Engineer: This site on a bacterial Knr4/Smi1-like domain-containing protein sets greasy helix and strand side chains beside acidic and polar groups. How does a nanobody cover the former without stranding the latter?

The target: MEISAGNLHFGIDLIPIFEESRKGLVDICYPNYDNPYDKIFHNKLVFQELDNGDLLAIDLEKESYGKVVYLSHDGSDLHGYVMANSFAEFLEEYTKLGCVGGEDWQWEVFTNNHTTPIDSTCENAKKWLELMR

The starting nanobody: EVQLVESGGGVVQPGGSLRLSCAASGSVYHIAAMAWYRQAPGKQRELVALIKHNGDTESADSVKGRFTISRVNAKDTVYLQMNSLRPEDTALYYCYMEQFRNLIKREYWGQGTLVTVSS

Predicted starting complex, target first:
């Protein structure tokens, strides 16, 4: 079963393939759990790879379990950023904004200057939705 | 799509040096490893040197102490510094890359650059 939300496409049938590949990615590219950058890739259920190589994931770490987080391939300031407090919240806020895109530059303007998850009610979201009318 | 372009091959005398270059272009993210392989006439292709994502390197026993693989600021470019060259190093040298794309490890090969070591 595949789920589509604008520019995002993910398939529940593909989760086992993503899990196996995610394990290889972490073990080979980001293996050092003591490195803050590498650590953020660990214990994540990746559900989307973006065109720029960045990843969207559900966090499986105990303290942050279930949050949707951004994984940057090149160490952007938004690496590890909490995009939503749950997958359901992510889909709700993302679709309310008209599926602006999953890359950090596309959604970061809706985070109240990097202080909240994606917020479809922020000032920038109000301006954006007026333009989309 | 990814393309690997080798350069720096040529003819040198025994004891000489060459520096091979490989530039990767295209959508290159999450590079697992880059490497140099070589194939001499009548022989199978063999690993010469490899550099992992974390910078760790490996070299074939036949080239240890003489060949050094390195990566520079572009991160999509690797070099093979070849010193103290011997006639048995004569081969077609291939650039190789593994990257994760769509979370699947994929392999890429260059066309090769010829190194000839002769008097």
């Amino acid at each position: 079963m595949e789920i589509s939300a604008g520019n995002l496409h993910f398939g529940i049938d593909l989760i086992p393939i993503f899990e196996e590949s995610r394990k290889g990615l972490v073990d080979i590219c980001y293996p050092n759990y003591d490195n803050p950058y590498d650590k953020i890739f660990h214990n994540k259920l990746v559900f989307q790879e973006l065109d720029n190589g960045d990843l969207l994931a559900i966090d499986l770490e105990k303290e942050s379990y279930g949050k949707v987080v951004y994984l940057s391939h090149d160490g952007s300031d938004l690496h590890g950023y909490v995009m939503a407090n749950s997958f359901a919240e992510f889909l709700e806020e993302y679709t309310k904004l008209g599926c602006v895109g999953g890359e950090d530059w596309q959604w970061e303007v809706f985070t109240n200057n990097h202080t909240t998850p994606i917020d479809s009610t922020c000032e920038n979201a109000k301006k954006w939705l007026e333009l989309m009318r | 799509e990814v393309q690997l372009v080798e350069s720096g091959g040529g003819v040198v005398q025994p004891g000489g040096s060459l520096r091979l270059s490989c530039a990767a272009s295209g959508s290159v993210y999450h590079i697992a490893a880059m490497a140099w392989y070589r194939q001499a006439p009548g022989k199978q292709r063999e690993l010469v040197a490899l550099i992992k994502h974390n910078g760790d390197t490996e070299s074939a026993d036949s080239v240890k102490g003489r060949f050094t693989i390195s990566r520079v600021n572009a991160k999509d470019t690797v070099y093979l510094q070849m010193n103290s060259l011997r006639p048995e190093d004569t081969a077609l040298y291939y650039c190789y890359m593994e990257q994760f794309r769509n979370l699947i490890k994929r392999e890429y090969w260059g066309q090769g650059t010829l190194v000839t070591v002769s008097s």

Analyst: Every effect on binding here, like every structure, is a computer prediction. Numbering is sequential along each chain, not an antibody scheme. The binder's Y29 and H30, in CDR1, lie by target G53 and H73. Its H53, in CDR2, meets target C29, while CDR3 sets F100 against the helix around target L25 and reaches target E49 through residues 101 to 103.

Engineer: What does L103T do in the binder's CDR3?

Analyst: It scores below the start. Leucine rests against target F18, V46 and L55, its backbone hydrogen-bonding to S21 and E49. Threonine yields no reliable placement, perhaps because branching close to the backbone disturbs that arrangement.

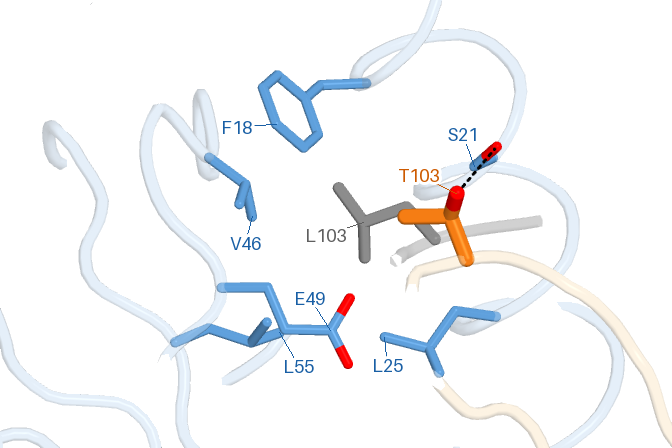
L103T near target F18, V46 and L55, with the old side chain gray, the new one orange and target residues blue. Each close-up shows one of several predicted models, with close polar atoms joined by dashes; some don't hold up in repeat predictions, and the text doesn't count them.

Engineer: And N54S, in CDR2?

Analyst: It is predicted to bind better and becomes the incumbent, our best design so far. Neither residue holds a steady target contact. Binder L103 gains contact with target S21 and binder R101 loses its salt bridge to target E49, which doesn't explain the gain.

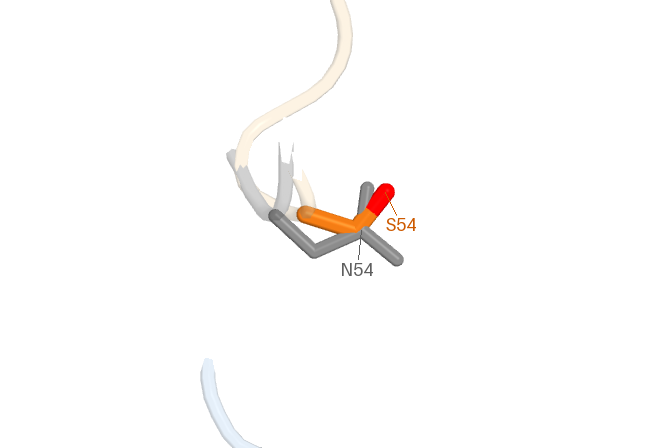
N54S, with no target residue close enough to draw.

Engineer: Next door, H53A?

Analyst: That is expected to help, and it is kept. Histidine touches target C29 and Y30 and hydrogen-bonds to the C29 backbone; alanine only touches C29. Binder H30 gains target C29 and L55, though binder L103 loses L55. A smaller residue may let CDR1 settle closer.

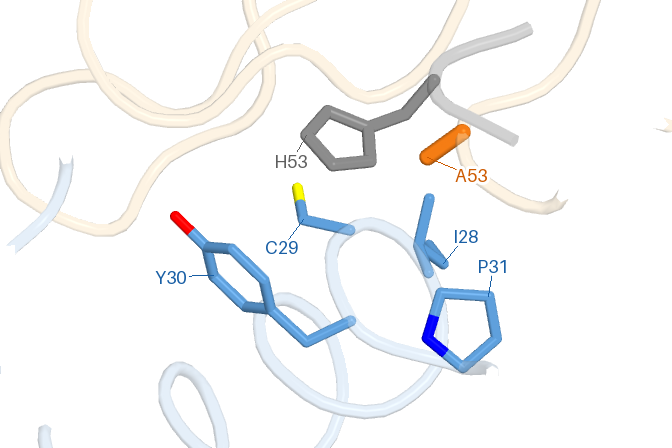
H53A beside target C29 and Y30.

Engineer: What about Y29F/I31V/F100Q/L103I?

Analyst: The combination scores far below the incumbent, with no dependable binding arrangement. It removes the hydroxyl of binder Y29, which bonds to the target's D51 backbone, and puts a polar amide against the target's helix. No single mutation can be blamed.

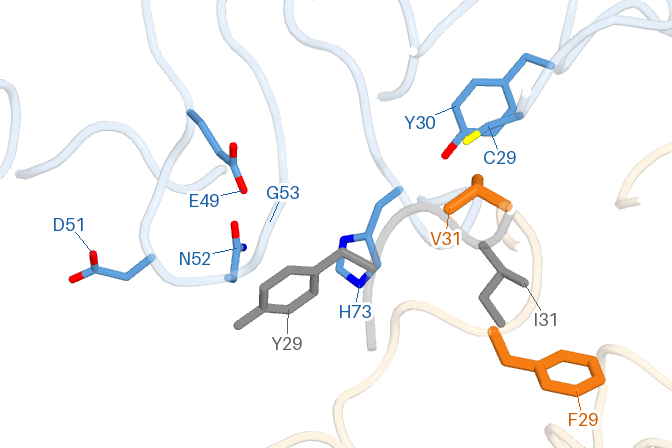
Y29F/I31V overlaid on the earlier design's pose, near target C29, D51 and H73.

Engineer: Suppose S54N restores the asparagine.

Analyst: The reversal is predicted to diminish binding. Serine only grazes target P31 and N32, while asparagine sits against P31. More contact isn't automatically better, and serine is favored with either histidine or alanine beside it.

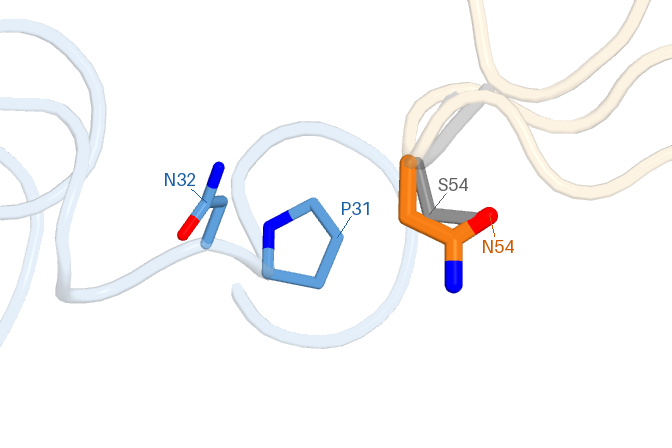
S54N near target P31 and N32.

Engineer: L103P?

Analyst: Proline is predicted to bind far worse. Leucine's contact with target F18 and backbone hydrogen bonds to S21 and E49 disappear, leaving a brush with S21. Proline lacks a backbone NH and restricts the loop, which plausibly accounts for this.

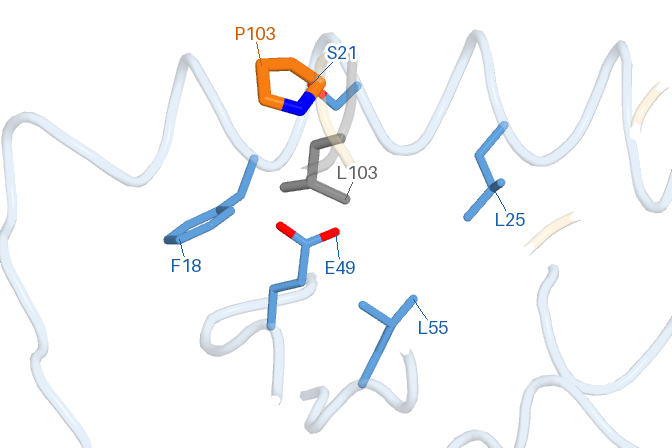
L103P near target F18, S21 and E49.

Engineer: How does I31E fare in CDR1?

Analyst: It is expected to hurt badly. Isoleucine hardly reaches target C29, yet with glutamate the complex can't be placed with confidence. The contacts don't explain it; isoleucine might support the loop's own shape.

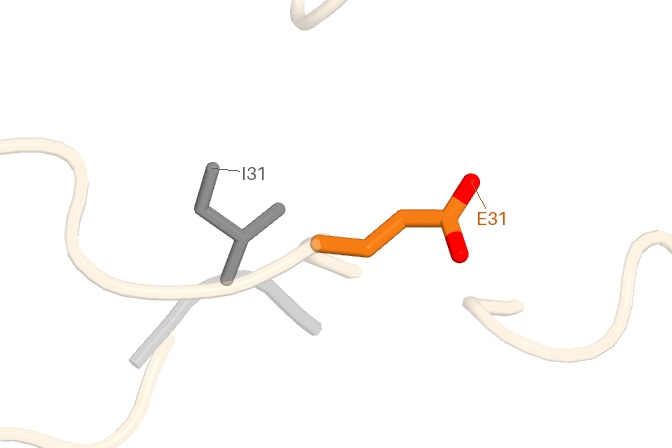
I31E, with no target residue within drawing range.

Engineer: And the binder's Y29Q?

Analyst: It scores level with the incumbent, which stays. Glutamine keeps contact with target N52 and G53 but gives up H73 and the hydrogen bond to the D51 backbone. The ring seems dispensable.

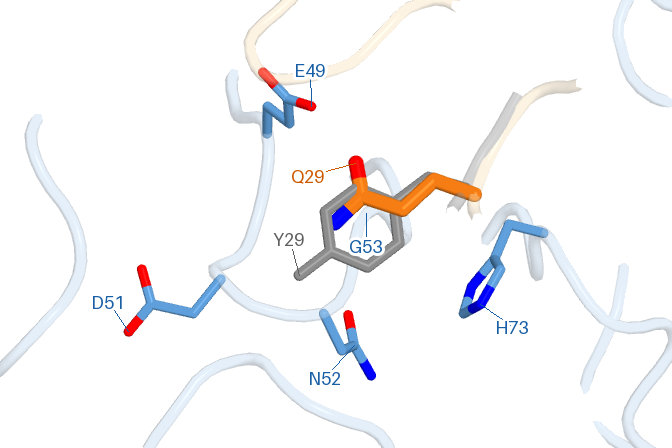
Y29Q beside target D51, N52, G53 and H73.

Engineer: What happens with F100R?

Analyst: Arginine is predicted to bind worse. It still lies along target L25, I28 and C29, losing only G24. That surface is largely nonpolar, so it probably suits a ring better than a charged group.

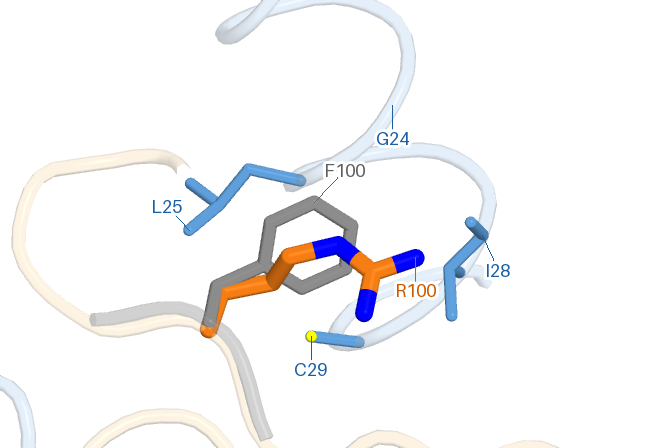
F100R against target G24, L25, I28 and C29.

Engineer: The binder's H30Y?

Analyst: It scores below the incumbent. Tyrosine keeps most contacts and the hydrogen bond to the target's G53 backbone, but loses the bond to target Y30 and the contact with C29. Binder A53 also trades target C29 for I28. Histidine's size and nitrogens appear to fit better.

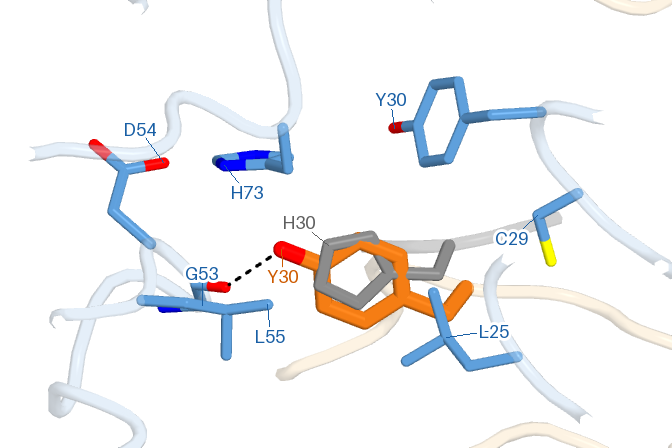
H30Y among target C29, Y30, G53 and H73.

Engineer: R101Y, in CDR3?

Analyst: Predicted binding is essentially unchanged, so arginine stays. Both residues merely skim target E49. With the salt bridge already gone, the charge seems to contribute little.

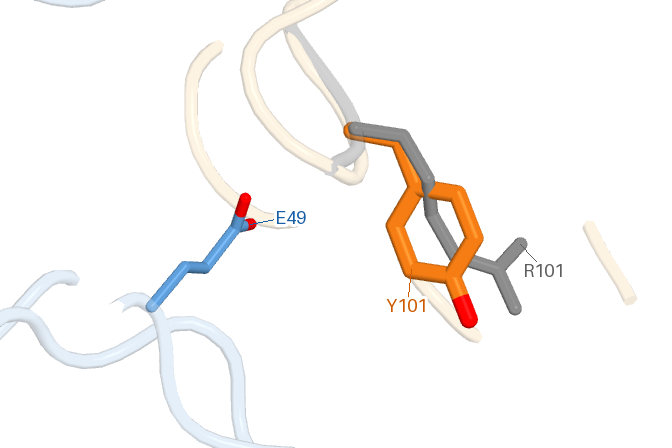
R101Y near target E49.

Engineer: And V28K/S54T/N102R/L103V together?

Analyst: They are predicted to diminish binding sharply, and no trustworthy pose emerges. In the incumbent, binder V28 and S54 are peripheral, whereas N102 and L103 make backbone hydrogen bonds to target E49. Disturbing that stretch is a possible cause, but nothing isolates it.

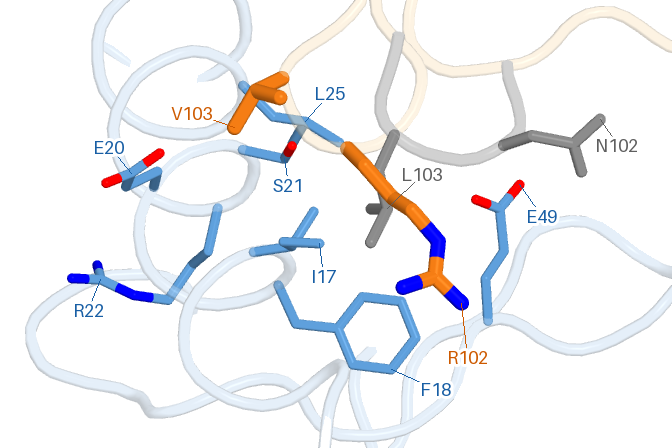
L103V/N102R laid onto the earlier design's pose, near target F18, S21 and E49.

Engineer: What about V28I?

Analyst: It scores about the same and isn't adopted. Valine just grazes target H73; isoleucine makes a backbone hydrogen bond to it, and binder L103 gains contact with target E49. Those additions bring no evident benefit.

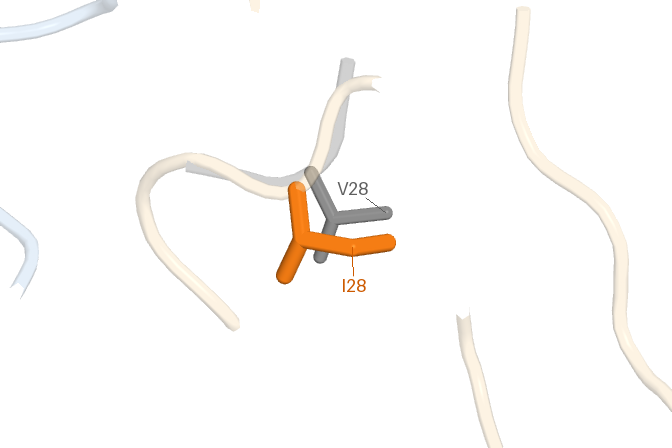
V28I, with no target residue near enough to show.

Engineer: Then V28I/A32Q/F100L/L103V?

Analyst: This set is expected to hurt greatly, and its placement is uncertain. V28I alone is neutral, so suspicion falls on the rest: an amide near target I28 and C29, a lost ring at the helix, and valine near target F18. Their shares can't be separated.

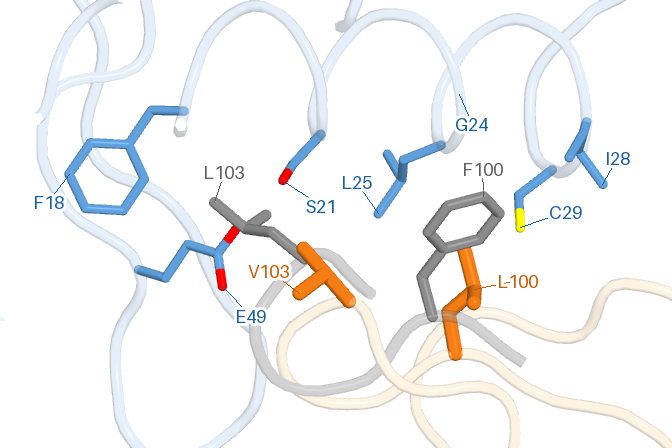
F100L/L103V near target F18, L25, I28 and C29.

Engineer: A53F, in CDR2?

Analyst: Phenylalanine scores far below alanine. The modest contact with target C29 gives way to no credible pose at all. Since alanine also beats histidine, room here is probably tight.

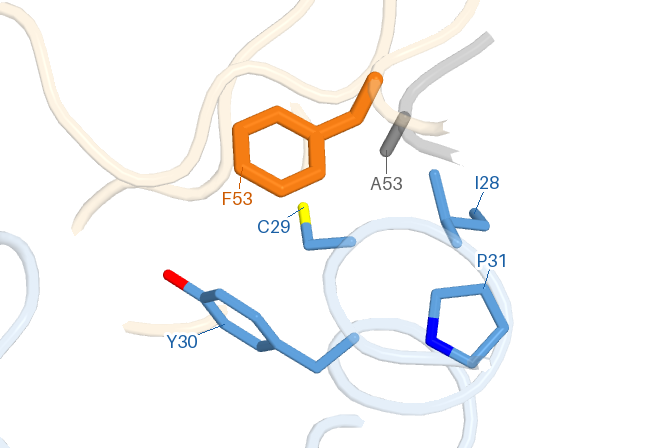
A53F beside target I28, C29, Y30 and P31.

Engineer: How does L103Q compare?

Analyst: It is predicted to bind about as well, and leucine stays. Glutamine loses target F18 and the backbone bond to S21, but adds a hydrogen bond to E49 while keeping the backbone one. Elsewhere, binder K75 pairs with target D38, binder R101 bonds to the target's L50 backbone, and binder F100 leaves target G24. Polar gains may offset lost nonpolar contact.

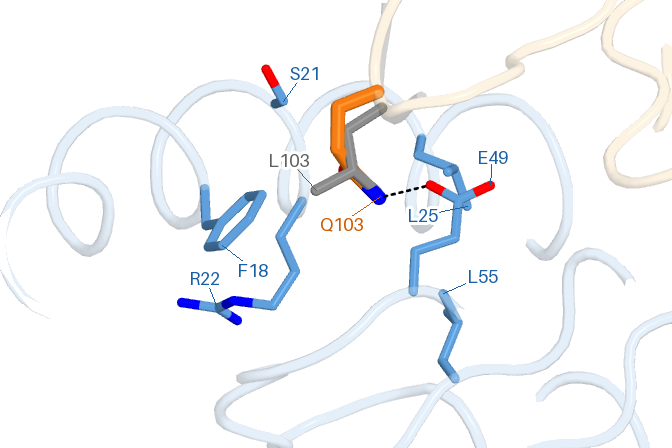
L103Q near target F18, S21 and E49.

Engineer: And A32M/R101K/L103F/I104R?

Analyst: Together they are predicted to boost binding, giving a new incumbent. Methionine rests on target I28 and C29, which alanine only brushes. Phenylalanine exchanges leucine's contacts and backbone bonds for target R22, V46, F47 and Q48. Lysine, like the arginine before it, skims target E49, and the new R104 grazes target L25.

Binder F100 gains target V26 and L55 but loses G24, and binder A53 gains target P31. Binder Y29 loses its hydrogen bond, and binder H30 leaves target L25. Fuller nonpolar coverage is a reasonable explanation, though no mutation earns the credit alone.

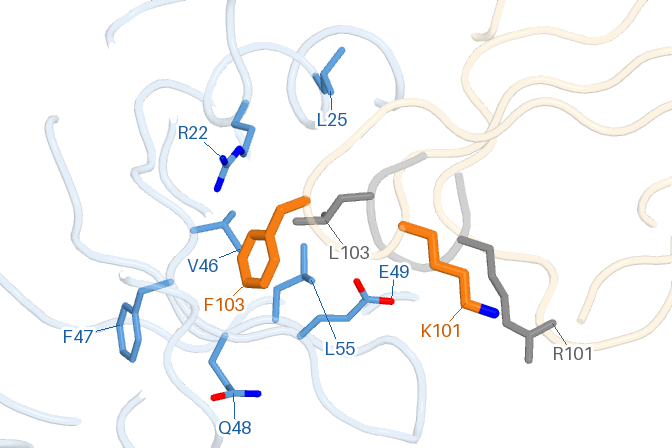
L103F/R101K near target R22, V46, F47, Q48 and E49.

Engineer: From there, I31V/A53S/F103L/R104I?

Analyst: That scores far below the incumbent. Leucine returns to target S21 and E49, giving up the ring's contacts, and binder F100 loses target V26 and L55. Valine still grazes target C29, and isoleucine has no steady contact. Serine loses target P31, and both it and binder K75 hydrogen-bond to the target's C29 backbone. This fits a role for F103 without proving one.

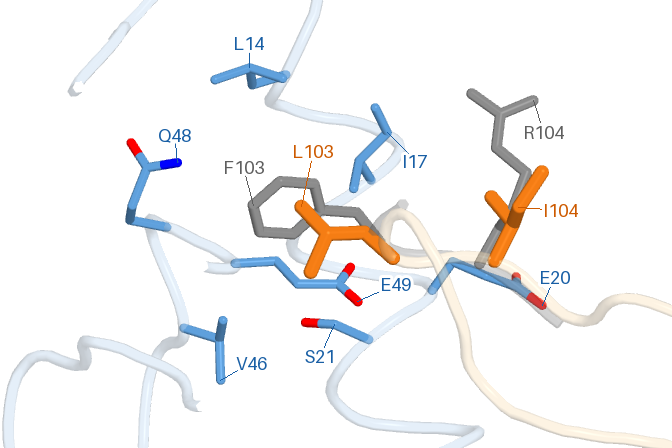
F103L/R104I near target S21, V46, Q48 and E49.

Engineer: Which design comes out best overall?

Analyst: The one carrying A32M/H53A/N54S/R101K/L103F/I104R. It is predicted to bind far better than the start, with moderate confidence in the interface.

Its sequence: EVQLVESGGGVVQPGGSLRLSCAASGSVYHIMAMAWYRQAPGKQRELVALIKASGDTESADSVKGRFTISRVNAKDTVYLQMNSLRPEDTALYYCYMEQFKNFRKREYWGQGTLVTVSS

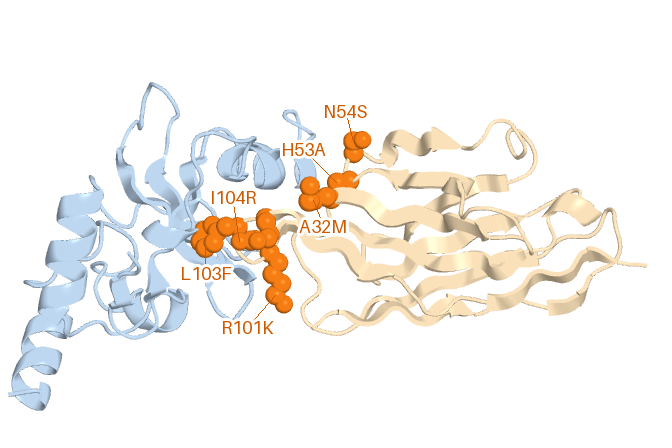
The final complex, target pale blue and binder pale orange, with side chains that differ from the start as orange spheres.

Engineer: So what does this target want?

Analyst: The predictions favor histidine at binder position 30, hydrogen-bonding to target Y30 and the G53 backbone, and phenylalanine at 100, over target L25, V26 and L55. They favor small residues in CDR2, alanine at 53 and serine at 54. Binder M32 against target I28 and C29, and binder F103 against target R22 and V46 to Q48, are supported only as part of a group. The backbone of binder N102 holds target E49 in both the starting and final designs.

Binder positions 28, 29 and 101 tolerate the single mutations seen. The predictions argue against rings at 53, glutamate at 31, tyrosine at 30, arginine at 100, and proline or threonine at 103. Every variant with valine or isoleucine at 103 also scores poorly, though always alongside other mutations.